The target is sporulation protein YabP from a Clostridiales bacterium, or possibly one domain of it: MNTENIKEHSISLKDRSKAALSGILSIDGFDENNIVMRTCNGGLTIQGSGLHIDRFDSVTGDMTISGTVDAIVYFEVRKSGKKTLFGGKRG

The starting nanobody, numbered sequentially along its chain, is: QVQLVESGGGLVQAGGSLRLSCAASGITFRIIGVGWYRQAPGKERELVAGIDLRTGFIYYADSVKGRFTISRDNAKNTVYLQMNSLKPEDTAVYYCAARVYLGGYKIYWGQGTQVTVSS

All structures and binding effects here are predictions from modelled interfaces, not measurements.

Problem: In the binder's CDR2, D52 and T55 hydrogen-bond to the backbone of target I27, while F57 rests against target I27, F30, I53 and F56. What do D52F, T55I and F57Y do together?

Solution: The variant scores far below the starting design, which remains the reference, the best design so far. No reliable binding mode emerges, plausibly because two hydrogen-bonding side chains become nonpolar.

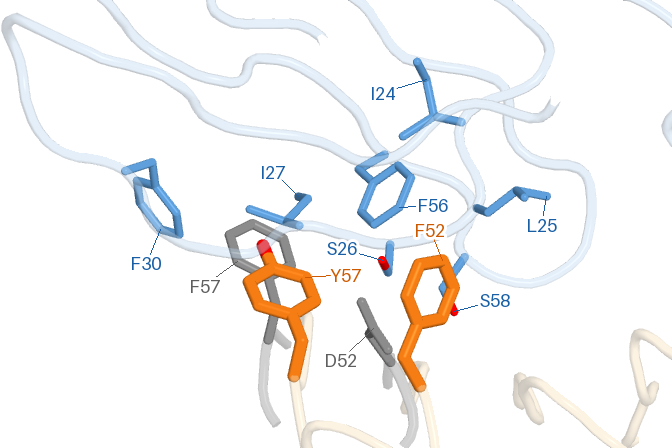
D52F and F57Y near target S26, I27, F30 and F56, with old side chains gray, new ones orange and target residues blue. The close-ups each come from a single predicted structure, whose polar contacts are dashed; only those that persist from model to model count as bonds in the text.

Problem: G33 in CDR1 grazes target S58 and V59, and R54 in CDR2 lies near target R38. Y105 in CDR3 contacts target I6 and L25, with a backbone hydrogen bond to I6. How do G33D, R54M and Y105K fare?

Solution: They make a far poorer predicted binder with no dependable placement. Burying a charge or losing the aromatic ring could each contribute.

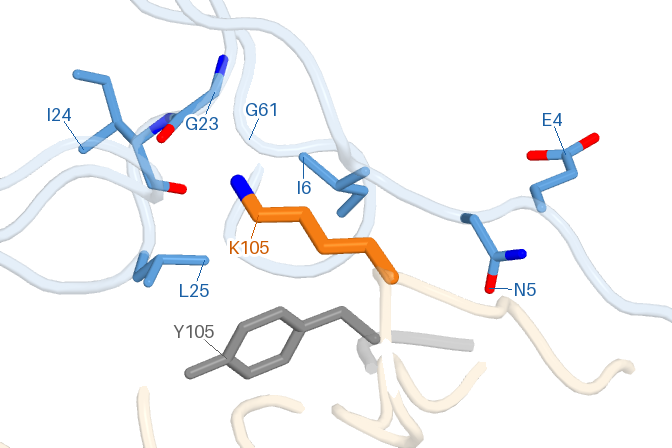
Y105K overlaid on the reference pose, near target I6 and L25.

Problem: The binder's G35, K106 and Y108 lightly touch the target at V59, at E4 and N5, and at N2, respectively. What follows from G35R, K106S and Y108G?

Solution: The set is predicted to be very harmful, and its geometry is uncertain. Arginine may not fit where glycine sits, or the new glycine may loosen CDR3.

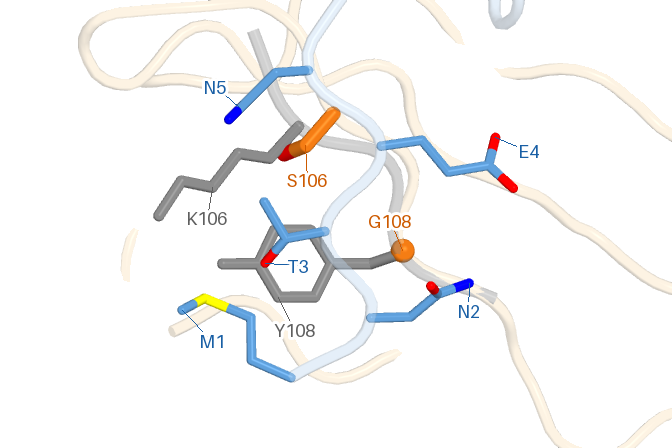
K106S and Y108G overlaid on the reference pose, beside target N2, E4 and N5.

Problem: Binder R54 neighbours the similarly charged target R38, and binder Y105 lies against target I6 and L25. What about R54A with Y105H?

Solution: This pair scores above the reference and replaces it. A54 makes no steady contact, and H105 keeps only target L25. Several hydrogen bonds disappear, so relief of charge repulsion is a plausible explanation, though neither mutation is tested alone.

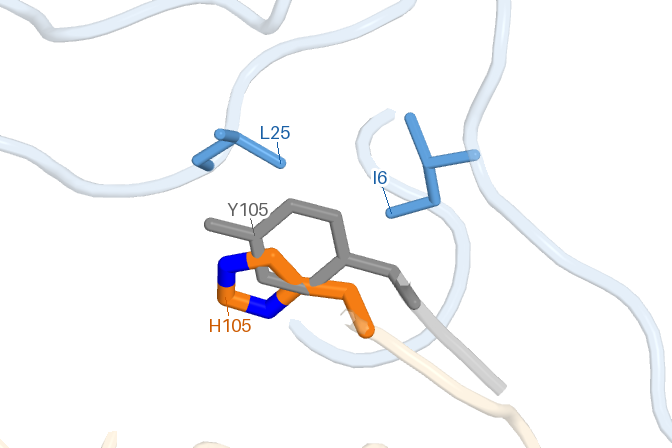
Y105H beside target I6 and L25.

Problem: In CDR1, G33 and V34 both brush target S58 and V59. What happens with G33Y and V34M?

Solution: The design falls far below the reference and cannot be placed with confidence. The larger side chains may crowd this target loop or distort CDR1.

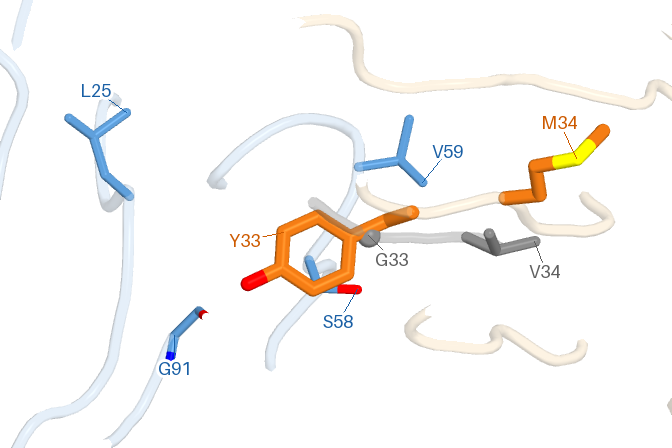
G33Y and V34M near target L25, S58 and V59.

Problem: Binder F57 covers the hydrophobic patch of target I27, F30, I53 and F56. In CDR3, R99 lies along target I6, L25 and V59 and hydrogen-bonds to the backbone of L25, S58 and V59. What do F57L and R99I do?

Solution: Together they are predicted to be very harmful, leaving no trustworthy pose. Isoleucine cannot supply arginine's side-chain hydrogen bonds, and leucine may cover the patch less well.

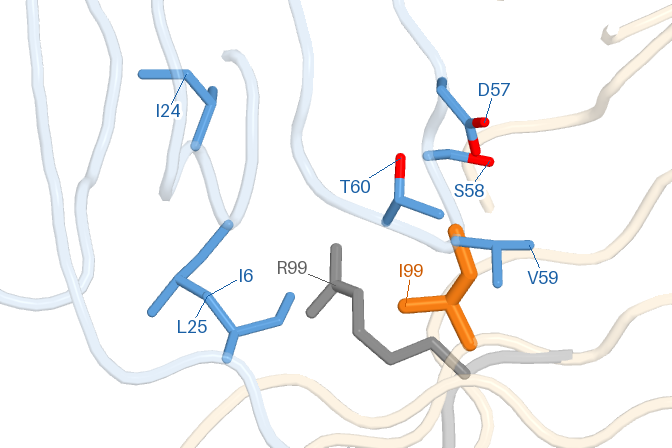
R99I overlaid on the reference pose, among target I6, L25, S58 and V59.

Problem: F57Y adds a hydroxyl to the binder's ring on that same patch. What is its effect alone?

Solution: It is predicted to be harmless, scoring about level, and the reference keeps F57. Y57 packs only against target F56 here, a narrowing of contact that the outcome does not reflect.

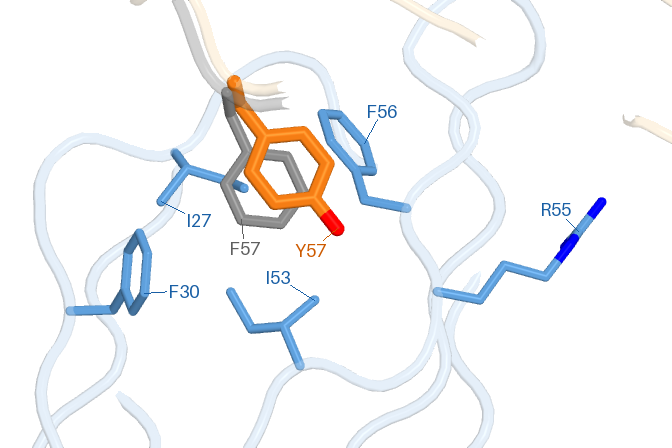
F57Y beside target I27, F30, I53 and F56.

Problem: Binder G33 skims target S58 and V59, while binder F57 occupies the hydrophobic patch. How does G33A with F57L compare?

Solution: It is a poorer predicted binder. A33 now packs against target S58 and V59, but L57 holds no steady contact and binder I51 loses its backbone hydrogen bond to target S58. These losses probably outweigh the added packing.

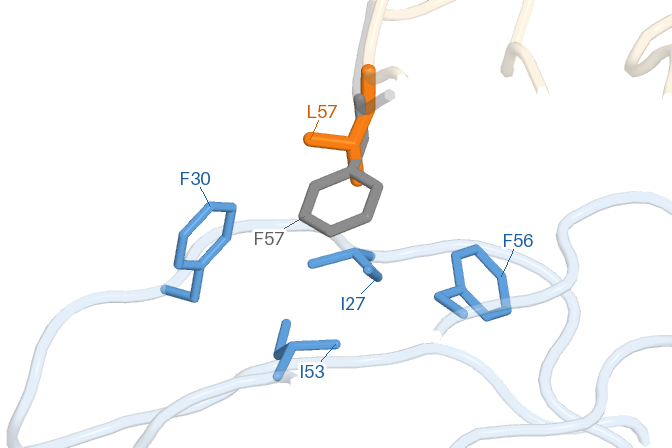
F57L beside target I27, F30, I53 and F56.

Problem: In the current reference, T55 of CDR2 only grazes target I27. What comes of removing its methyl group with T55S?

Solution: The mutation is predicted to be helpful and is carried forward. S55 settles against target I27. Binder D52 gains a hydrogen bond to that residue's backbone and contact with target F56, while binder A97 regains target V59. The smaller side chain may let CDR2 sit closer to the strand.

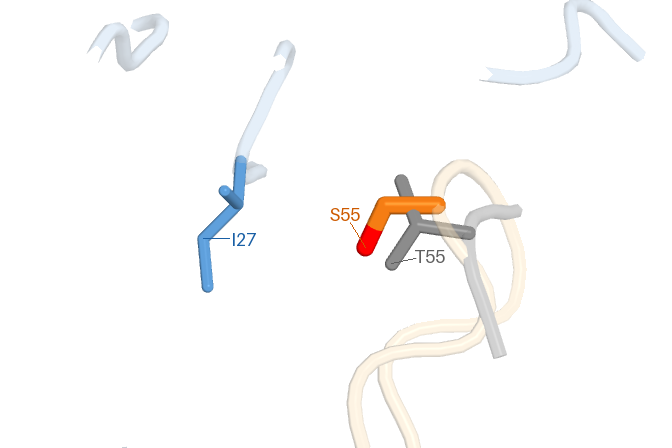
T55S beside target I27.

Problem: Binder D52 touches target S26 and F56 and bonds to the I27 backbone. Nearby, binder Y59 lies on target D54 and R55. Where do D52E and Y59A lead?

Solution: They score far below the reference. E52 keeps the aspartate's contacts and adds target S58, whereas A59 merely brushes target F56, and binder S55 and A97 lose their packing. The missing ring is a likely cause, though the longer glutamate may also displace the loop.

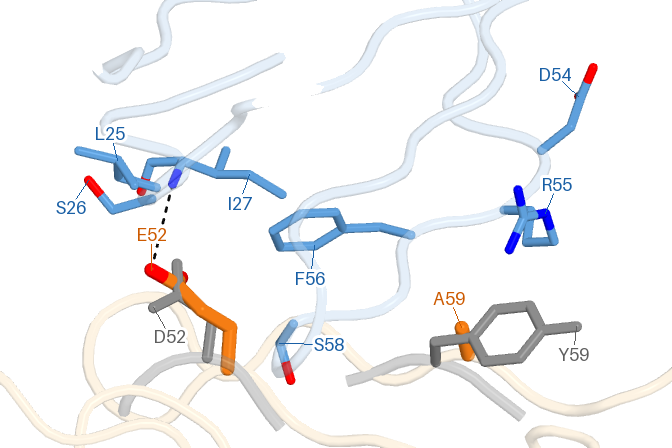
D52E and Y59A near target S26, I27, D54, R55 and F56.

Problem: I32 in CDR1 barely reaches target L25, and L102 and G104 in CDR3 have no steady partner. What do I32T, L102G and G104E change?

Solution: The result is a better predicted binder and becomes the reference. T32 and G102 remain peripheral, while E104 meets target N5. Binder Y101 gains packing with target L25, and binder H105 gains a backbone hydrogen bond with target I6. CDR3 may be settling into a more suitable shape, but no single mutation can take the credit.

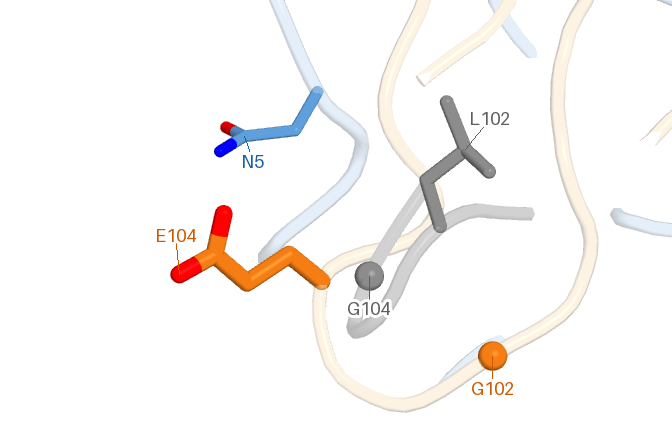
G104E and L102G with target N5.

Problem: Binder A54 grazes target S26, binder F57 covers the hydrophobic patch, and binder E104 touches target N5. What is the effect of A54G, F57Y and E104G?

Solution: This step scores below the reference. Y57 keeps the whole patch and bonds to the backbone of target I53. G104 takes over the backbone bond to target I6 from H105, while binder Y101 loses target L25 and binder I107 loses target N5. Since F57Y alone is neutral in an earlier background, added flexibility from the glycines is the likelier cause.

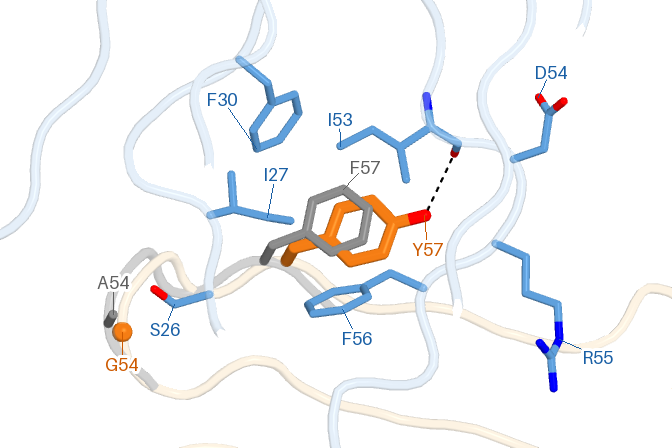
F57Y and A54G near target S26, I27, F30, I53 and F56.

Problem: A97, at the base of CDR3, sits against target V59. How does A97W fare?

Solution: It is predicted to be very harmful, and no convincing complex forms in the model. A space that suits a methyl group probably cannot hold tryptophan.

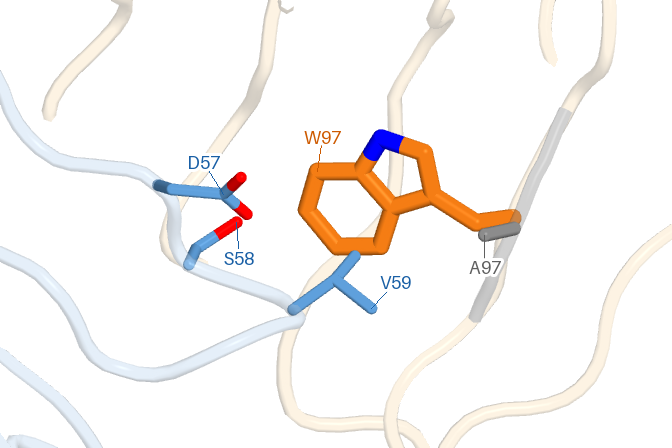
A97W overlaid on the reference pose, beside target D57, S58 and V59.

Problem: Binder S55 rests on target I27, and binder A98 just touches target V59. What about S55D with A98P?

Solution: This is a far poorer predicted binder, with an unresolved pose. Aspartate may be costly beside a hydrophobic residue, and proline may distort the base of CDR3.

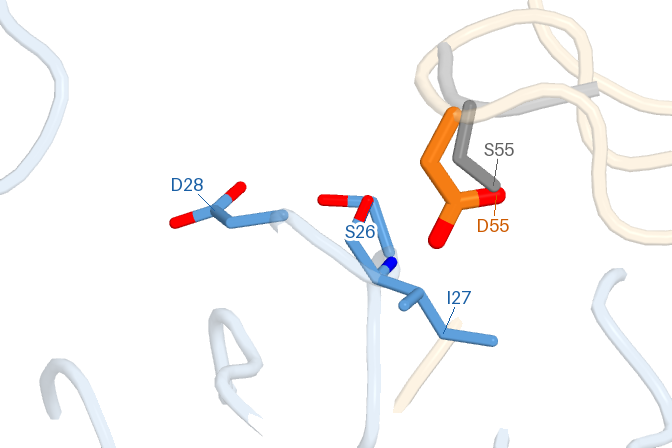
S55D overlaid on the reference pose, near target S26, I27 and D28.

Problem: Binder F57 lies on the hydrophobic patch, and Y101 in CDR3 leans on target L25. What results from F57Y with Y101V?

Solution: The pair scores far below the reference. Y57 retains the patch, but V101 has no steady contact, binder R99 loses its bond to target V59, and binder Y59 and I107 shed some packing. Given the earlier tolerance of F57Y, suspicion falls on losing the ring at 101.

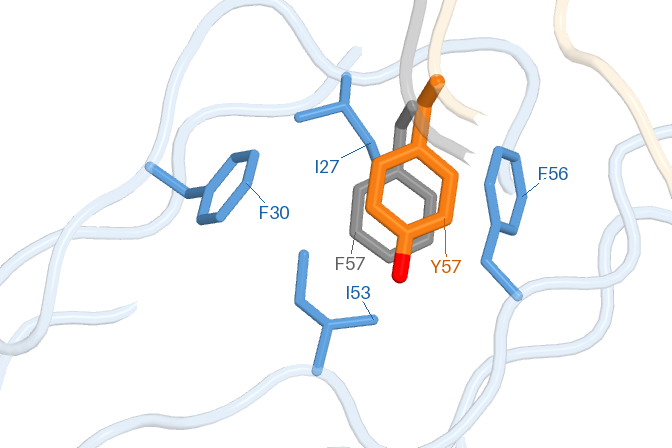
F57Y among target I27, F30, I53 and F56.

Problem: Binder T32 brushes target L25, and binder Y59 lies across target D54 and R55. What do T32G and Y59P do?

Solution: They are predicted to be very harmful. G32 has no steady contact, P59 only skims target F56, and binder R99 loses its bond to target V59, although binder E104 gains a backbone bond to target N5. As with Y59A, losing the ring may be responsible, but neither step isolates it.

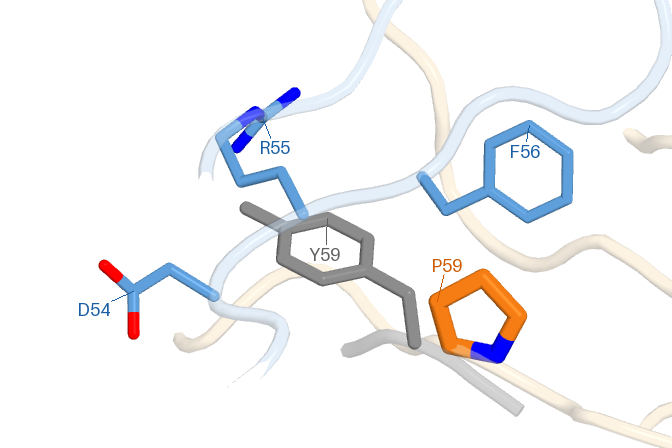
Y59P beside target D54, R55 and F56.

The best design overall carries I32T, R54A, T55S, L102G, G104E and Y105H. It scores far above the start and has a confidently modelled interface: QVQLVESGGGLVQAGGSLRLSCAASGITFRITGVGWYRQAPGKERELVAGIDLASGFIYYADSVKGRFTISRDNAKNTVYLQMNSLKPEDTAVYYCAARVYGGEHKIYWGQGTQVTVSS

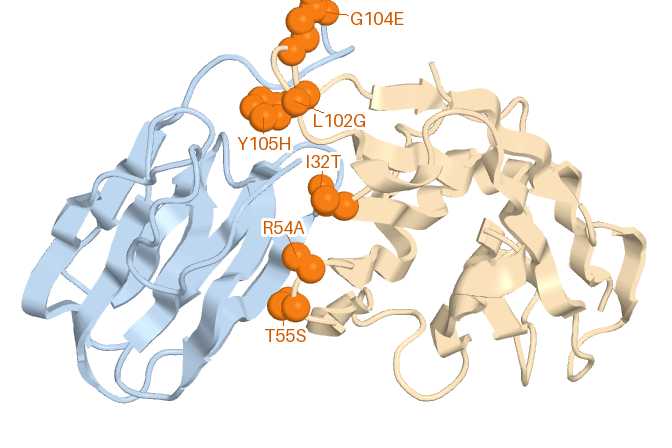
The final complex, with the target pale blue, the binder pale orange and side chains that differ from the start as orange spheres.

What, then, does this target want? In CDR2, the predictions favor an aromatic ring at 57, phenylalanine or tyrosine, over target I27, F30, I53 and F56, and tyrosine at 59 against target D54 and R55. They favor D52 bonding to the backbone of target I27, a small serine at 55 and, less certainly, a neutral alanine at 54 near target R38. The binder's framework adds Y37, hydrogen-bonded to target D57, and L47, against target R55 and D57.

In CDR3, the favored arrangement has R99 bonding to the backbone of target L25, S58 and V59, and Y101 resting on target L25. Binder E104, H105 and I107 run along target E4 to I6, held partly by backbone hydrogen bonds.

The predictions argue against bulk at binder position 97, which faces target V59. Combined mutations also suggest avoiding large or charged residues at binder positions 33 and 35, proline at 59 or 98, and the loss of R99 or of the rings at 57, 59 and 101.